Researcher: The starting design is a 70-residue minibinder against L-rhamnose 1-epimerase from Actinomycetes.

Target: MTADGHERYAFRLQVSPDRLTEYARRHAEVWPEMLQALHDSGWHSYSLFASPDGLLVGYVEAISLESAQAAMARTDVNARWQASMAEFFSSLDGTPPDEGFELLTQVFNLEAQLGLPGGGRYPTPHTTTTEEAS

Starting design: SDQAEYAVTVLENMIRLAEEGELEADEKIFRPLFAKHYRKYAGDSPEIRRRLDRIRERMNAYFAEVARRQ

This is the structural model for those sequences.
């Protein structure tokens, strides 16, 4: 948990490497209504990172990612945004390139191990199926 | 699951907006996208499967109507 009482989340996505430049360009000027919806839905410190091979890594802080996603799911702007992004995740040859969205497990936090404010605790893995999104 | 609920809710909003004329859906993109989500989430629960089946019916009707207008 961060100092503001948020949990830390990381996730991965895959885009085709030859579409990565266009994907990044579209994220340089995200629609103002989409930015407002993310902010109002409780997404904090939200960043996307890209590898040249098309791997995307997202980092975000929220009170609950479940609640933040549910709030976004209810908006029309998110539906329009996801539709506009669909081309980057469609298979060109009919075979999916990967499994899509995957939530990652935190395995290290420096401040937590130092006993400093905002470090929180490592999540304890459950024996049940973890949450997944695409 | 929360992932299935998110995905299905977003798809439901997409098809509603398309039906209302507020979103132009490209069939060549949307059908593979829907098929991927169906494979991933149709086993999540009977409710999720029912909602996915309904989205498919609406999507088929939407694209049939688009084709008739051309």
């Amino acid at each position: 948990m961060t100092a503001d009482g948020h949990e830390r989340y990381a996730f991965r996505l895959q885009v085709s490497p030859d579409r990565l430049t266009e994907y990044a360009r579209r994220h340089a000027e995200v629609w103002p209504e989409m930015l407002q919806a993310l902010h109002d839905s409780g997404w904090h410190s939200y960043s996307l990172f890209a590898s040249p091979d098309g791997l995307l890594v997202g980092y975000v802080e929220a009170i609950s990612l479940e609640s933040a996603q549910a709030a976004m799911a209810r908006t029309d702007v998110n539906a329009r945004w996801q539709a506009s992004m669909a081309e980057f995740f469609s298979s060109l040859d009919g075979t999916p390139p990967d499994e899509g969205f995957e939530l990652l497990t935190q395995v290290f936090n420096l401040e937590a191990q130092l006993g400093l404010p905002g470090g929180g605790r490592y999540p304890t893995p459950h024996t049940t199926t973890t949450e997944e999104a695409s | 699951s929360d992932q299935a609920e998110y995905a299905v809710t977003v798809l439901e909003n997409m098809i509603r907006l398309a039906e209302e004329g507020e979103l132009e859906a490209d069939e060549k993109i949307f059908r593979p996208l829907f098929a991927k989500h169906y494979r991933k989430y149709a086993g999540d629960s009977p409710e999720i499967r029912r909602r996915l089946d309904r989205i498919r019916e609406r999507m088929n009707a939407y694209f049939a109507e688009v084709a008739r207008r051309q």

How does it sit?

Modeller: All structures and outcomes here are computed, not measured. The binder's first helix lies along target residues E66 to A83, its loop meets R80 and A83, and its second helix reaches A86, E87 and E99. Throughout, mutated residues belong to the binder and the residues they touch to the target. The start is the current lead.

Researcher: What about D2→Y, V10→Y, M14→L and K36→R?

Modeller: D2 sits against like-charged E66, V10 against A73 and Q82, and M14 across A79, Q82 and A83; K36 grazes F89 and D98. This mutant is far less likely to bind, by the model. It has no reliable pose, perhaps because tyrosine crowds position 10.

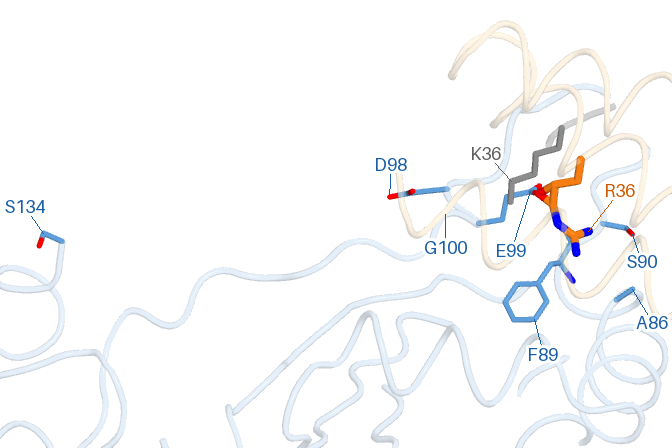
K36→R near target F89 and D98, with the old side chain gray, the new orange and target residues blue. Dashes in these pictures mark polar contacts in a single prediction; the description keeps to bonds found in a majority of the models.

Researcher: And T9→M with V10→F?

Modeller: Both original residues touch A73, and V10 also meets Q82. The model makes binding far less likely and finds no dependable placement. Larger side chains may hold the helix off the target.

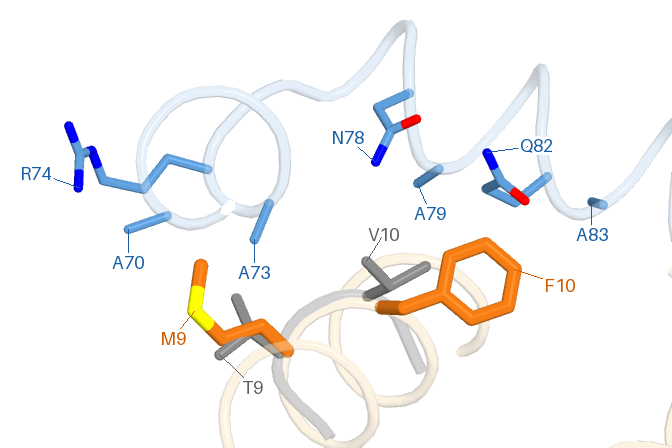
T9→M and V10→F overlaid on the lead's pose, near target A73 and Q82.

Researcher: What do N13→M, E22→M, L23→I and L33→I do?

Modeller: N13 hydrogen-bonds to A73's backbone, E22 brushes R80, L23 rests on R80 and A83, and L33 skims A86. Predicted binding is much less likely, with the pose unresolved. Methionine cannot make asparagine's side-chain hydrogen bond, which may contribute.

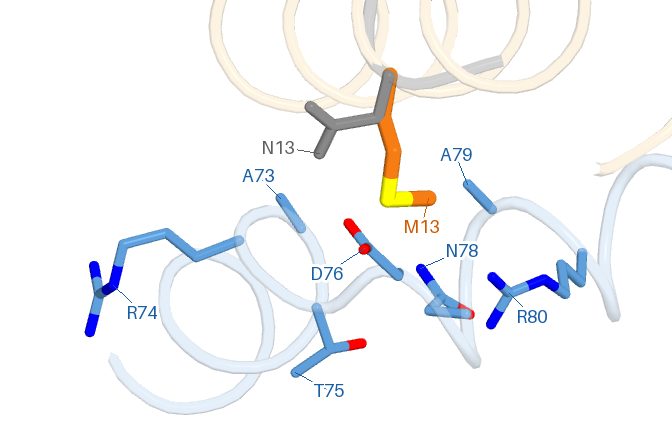
N13→M overlaid on the lead's pose, near target A73.

Researcher: How about Y6→R, M14→F, F30→I and Y41→Q?

Modeller: Y6 lies on Q69 and A73 and hydrogen-bonds to N78. M14 and F30 share A83, while Y41 has no lasting partner. The mutant is far less likely to bind, and the model cannot place it securely. Reshaping both residues over A83 could spoil the fit.

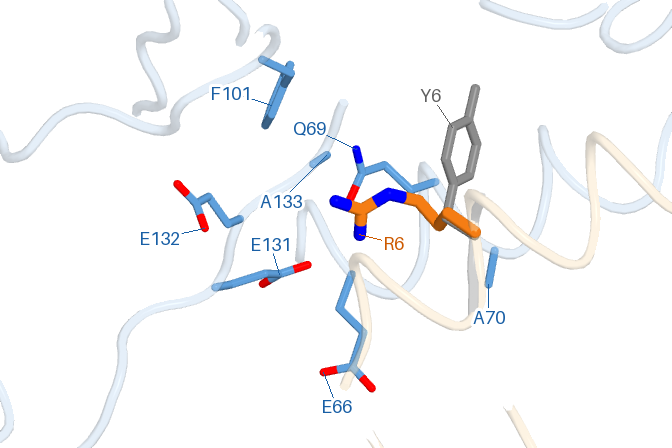
Y6→R overlaid on the lead's pose, near target E66 and Q69.

Researcher: And Q3→L, Y6→H, R16→K and L17→R?

Modeller: Q3 touches E131, Y6 bonds to N78, R16 forms a salt bridge with D76, and L17 covers D76 and R80. The modelled chance of binding falls sharply. No clear pose emerges, though arginine at 17 might repel target R80.

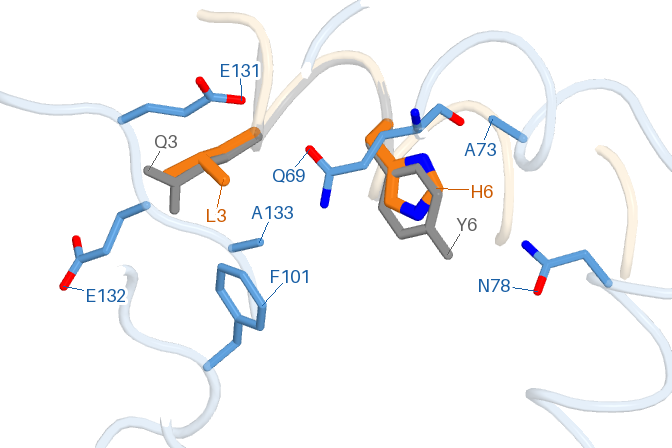
Y6→H and Q3→L overlaid on the lead's pose, near target Q69 and E131.

Researcher: What of Y6→V, V10→A, L17→Y and L23→M?

Modeller: Y6 and V10 share A73; L17 and L23 share R80. By the model, this one is far less likely to bind and has no trustworthy pose. Shrinking positions 6 and 10 plausibly removes useful packing.

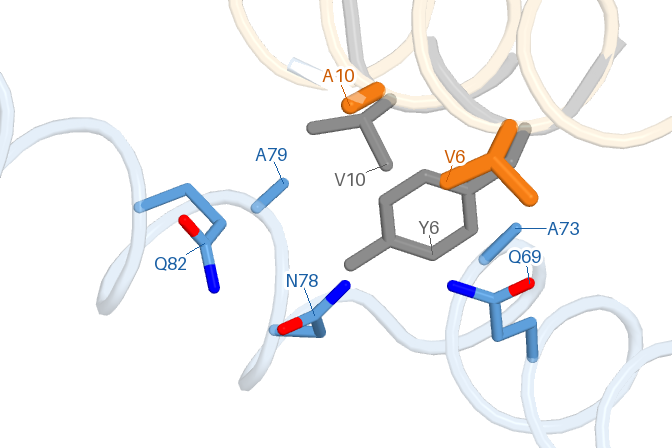
Y6→V and V10→A overlaid on the lead's pose, near target A73 and N78.

Researcher: What about P32→G with Y41→Q?

Modeller: Neither original residue touches the target steadily. The mutant is more likely to bind, by the model, and becomes the current lead, carrying both mutations forward. G32 grazes S90 and L92, while Q41 has no stable partner. Binder Y6 trades its N78 hydrogen bond for one to E66's backbone and settles against E66 and A70. Removing proline may relax the second helix, but neither mutation is tested alone.

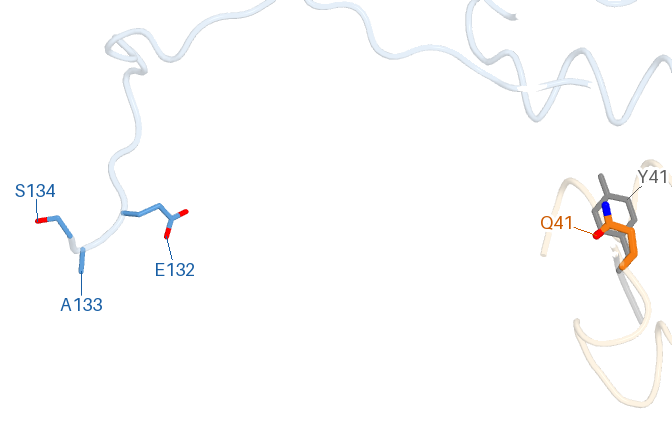
Y41→Q, with target E132, A133 and S134.

Researcher: And V10→T with K40→R?

Modeller: V10 contacts A73 and Q82; K40 now only brushes E99, G100 and F101. Binding is predicted to be far less likely than for the current lead. T10 keeps Q82 but loses A73, and R40 meets G100 and hydrogen-bonds to F101's backbone. Binder Y6 leaves E66 and A70, so the first helix may sit less well.

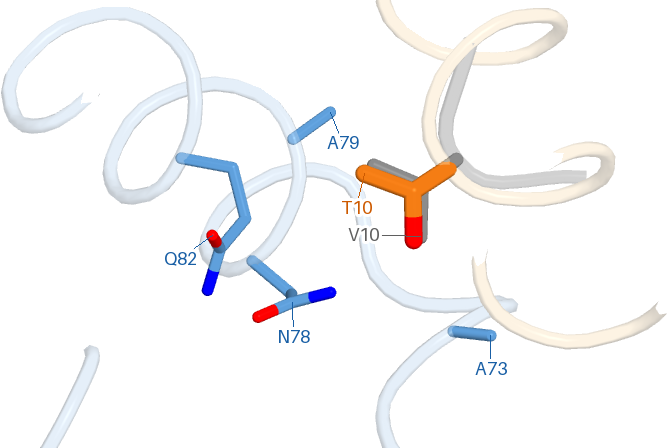
V10→T near target A73 and Q82.

Researcher: How do R16→E, L17→A, E22→D and I29→Y fare?

Modeller: R16 pairs with D76, which L17 also touches; E22 skims R80, and I29 rests on A86 and E87. The model rates binding much less likely and leaves the placement uncertain. Glutamate at 16 probably turns attraction to D76 into repulsion.

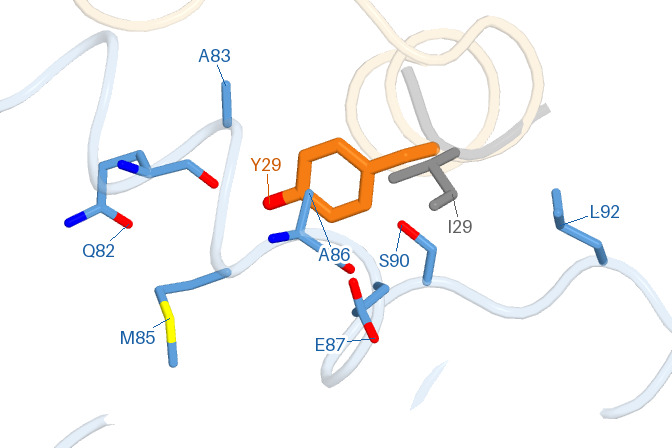
I29→Y overlaid on the lead's pose, near target A86 and E87.

Researcher: What about D2→A with V10→T?

Modeller: D2 lies near negative E66, and V10 against A73 and Q82. This mutant is about as likely to bind, by the model, so the current lead stays. A2 rests on E66, and T10 keeps Q82 while hydrogen-bonding to N78. That bond and reduced repulsion may offset binder Y6 losing E66 and A70.

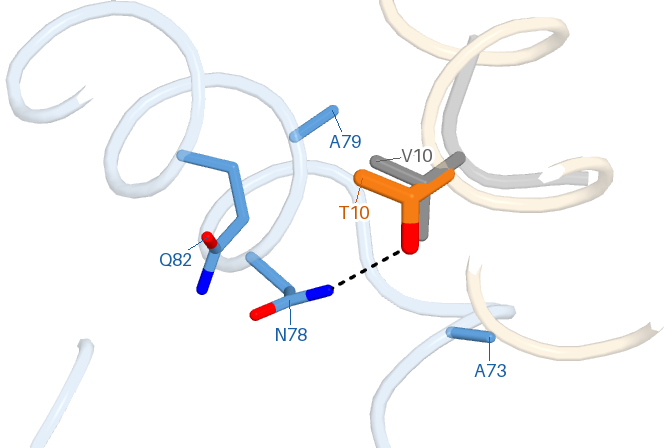
V10→T near target N78 and Q82.

Researcher: And I29→E with L33→Y?

Modeller: Both original residues sit on A86, and I29 also on E87. The predicted likelihood of binding is essentially unchanged, and neither mutation is kept. Y33 retains A86, while E29 touches like-charged E87. Binder Y6 swaps E66 and A70 for N78. The contacts don't explain why the added charge is tolerated.

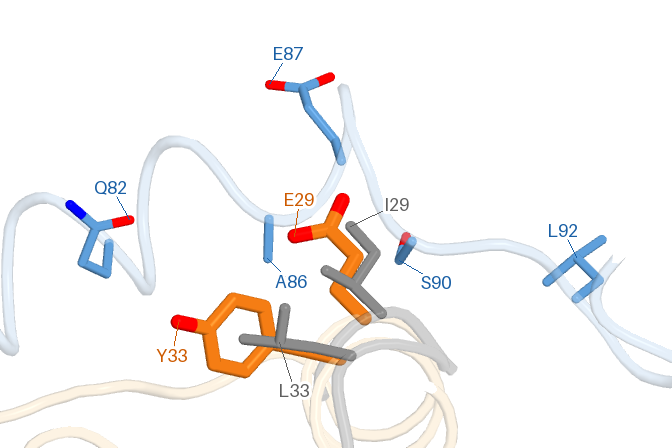
I29→E and L33→Y near target A86 and E87.

Researcher: What do Q3→N and K36→Y do?

Modeller: In the current lead, Q3 hydrogen-bonds to Q69 and touches F101; K36 grazes F89 and D98. The model finds this mutant less likely to bind. N3 has no steady partner, Y36 lies on P96 and P97, and binder Y6 again switches to N78. Asparagine may be too short to reach Q69.

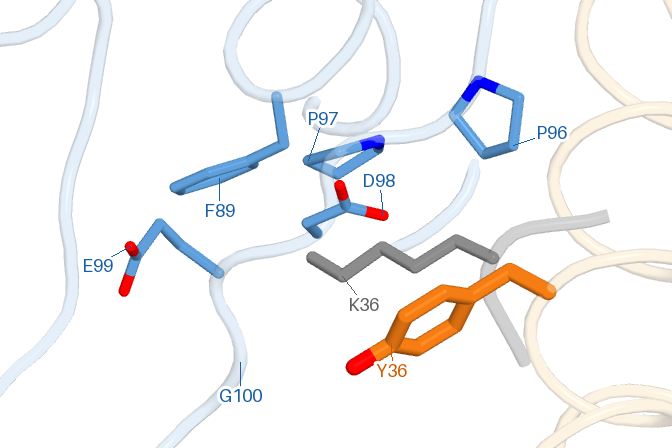
K36→Y near target P96 and P97.

Researcher: How about Q3→D, L17→S, K28→L and K40→G?

Modeller: Q3 meets Q69 and F101, L17 meets D76, K28 rests on L92, and K40 skims E99 through F101. Binding becomes far less likely in the model, with no settled pose. Shorter side chains may give up contacts along both helices.

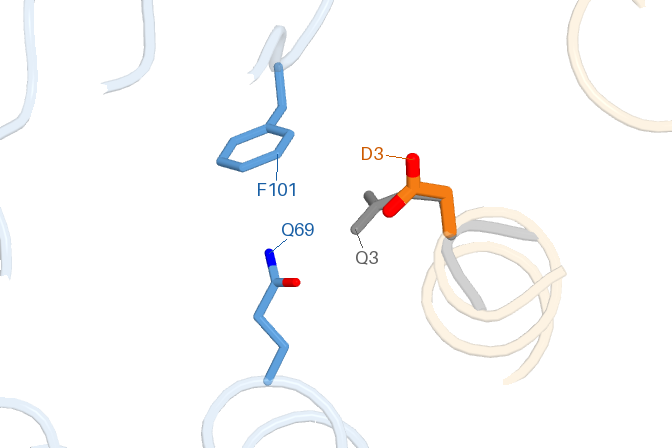
Q3→D overlaid on the lead's pose, near target Q69 and F101.

Researcher: And G32→A with K36→F?

Modeller: G32 lightly touches S90 and L92, as K36 does F89 and D98. By the model, the mutant is much less likely to bind. A32 keeps glycine's faint contacts, F36 meets P97 and E131, and binder Y6 switches to N78. Losing the positive charge near target D98 may matter, as with tyrosine.

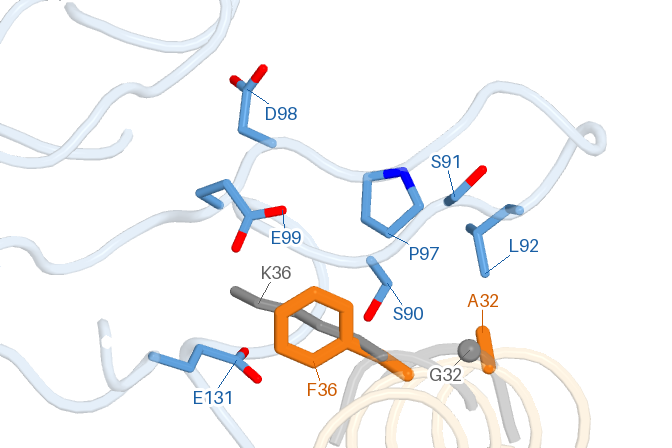
K36→F and G32→A near target S90, P97 and D98.

Researcher: What of Y6→S, V10→T, M14→W and L17→Q?

Modeller: Y6 contacts E66, Q69 and A70; V10 meets A73 and Q82; M14 spans A79, Q82 and A83; and L17 touches D76. The computed chance of binding drops steeply, leaving no credible pose. Serine may leave a gap while tryptophan crowds the target helix.

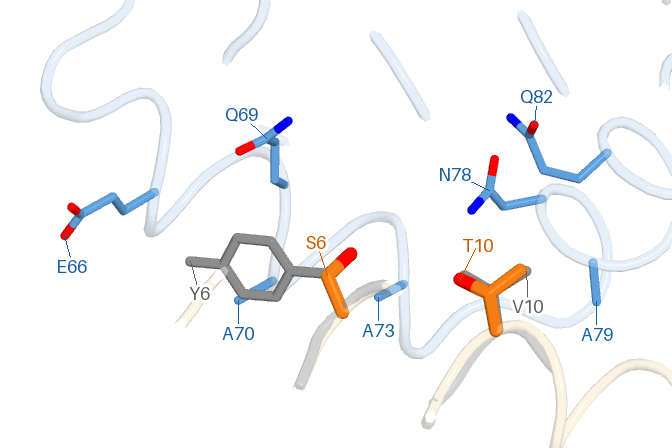
Y6→S and V10→T overlaid on the lead's pose, near target Q69 and Q82.

Researcher: What about D2→A, V10→T, L33→Y and K40→R?

Modeller: D2 is near E66, V10 touches A73 and Q82, L33 rests on A86, and K40 brushes E99 through F101. This mutant is more likely to bind, by the model, and becomes the current lead with all four mutations.

A2 touches E66 without a competing charge. T10 keeps Q82 and hydrogen-bonds to N78, as does binder Y6, which leaves E66 and A70. Y33 covers A86 and F89, and its backbone bonds to S90. R40 lies along E99 and G100, bonding to the backbones of E99 and F101. Since V10→T with K40→R fares poorly without the other two, the gain probably depends on the combination seating both helices together.

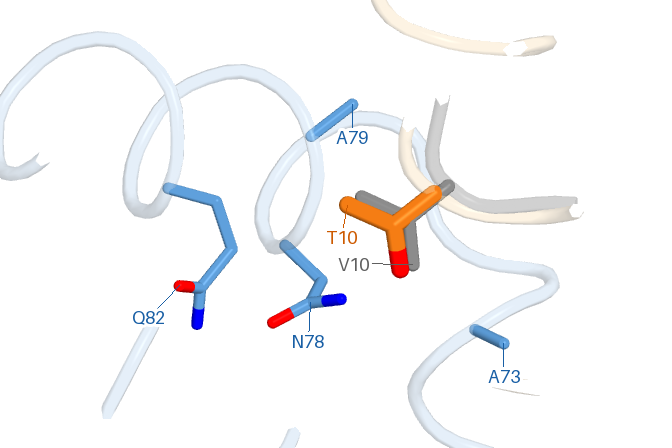
V10→T near target N78, A79 and Q82.

Researcher: And M14→Q, K28→F, G32→Q and K36→H?

Modeller: M14 spans A79, Q82 and A83, K28 touches L92, and G32 grazes S90 and S91. K36 now lies against F89, bonds to its backbone and forms a salt bridge with D98. The model makes this mutant far less likely to bind.

Q14 bonds to A79's backbone and keeps A83 but loses Q82. F28 retains L92, Q32 presses on S90, and H36 only skims D98 and G100. Binder T10 loses its bond to N78, and binder I29 and Y33 their backbone bonds to S90. The missing salt bridge and added bulk at 32 are plausible causes.

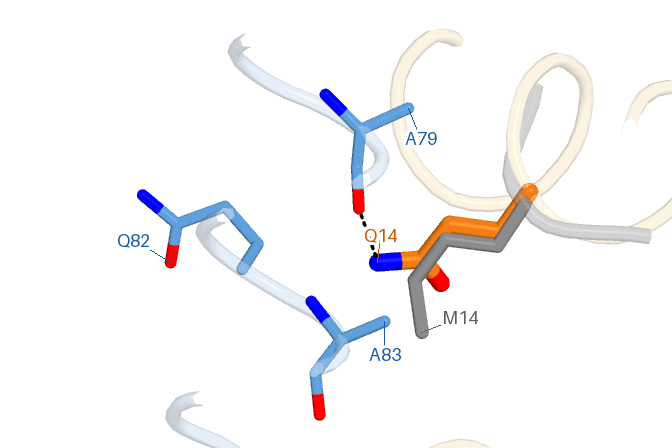
M14→Q near target A79, Q82 and A83.

Researcher: Which design is best overall?

Modeller: The one carrying D2→A, V10→T, P32→G, L33→Y, K40→R and Y41→Q, which is far more likely to bind than the start, by the model.

Final design: SAQAEYAVTTLENMIRLAEEGELEADEKIFRGYFAKHYRRQAGDSPEIRRRLDRIRERMNAYFAEVARRQ

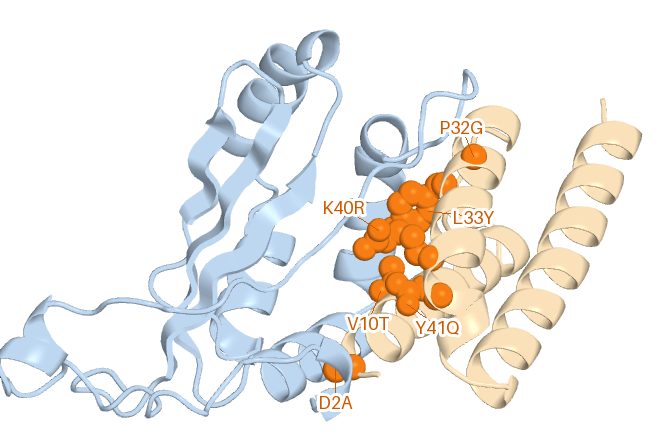
The final complex, with the target pale blue, the binder pale orange and side chains that differ from the start as orange spheres.

Researcher: What does this target want from a binder?

Modeller: Mutations come in groups, so individual preferences are inferences. On the binder's first helix, the predictions favor small, neutral A2 beside target E66, Q3 reaching target Q69, and Y6 and compact T10 hydrogen-bonding to target N78. Binder N13 bonds to target A73's backbone, binder M14 and L17 supply nonpolar packing, and positive R16 pairs with target D76. In the binder's loop, E22 and L23 hold target R80.

On the second helix, they favor glycine at 32, with I29 and Y33 covering target A86 and their backbones bonding to target S90. Long, positive side chains at 36 and 40 suit the target's acidic loop around D98 and E99.

They disfavor combinations that put aromatics at 10 or 36, shorten 3, remove the tyrosine at 6, replace M14 or L17, or reverse the charge at 16. They also favor judging mutations together, since binder T10 and R40 come out ahead only alongside A2 and Y33.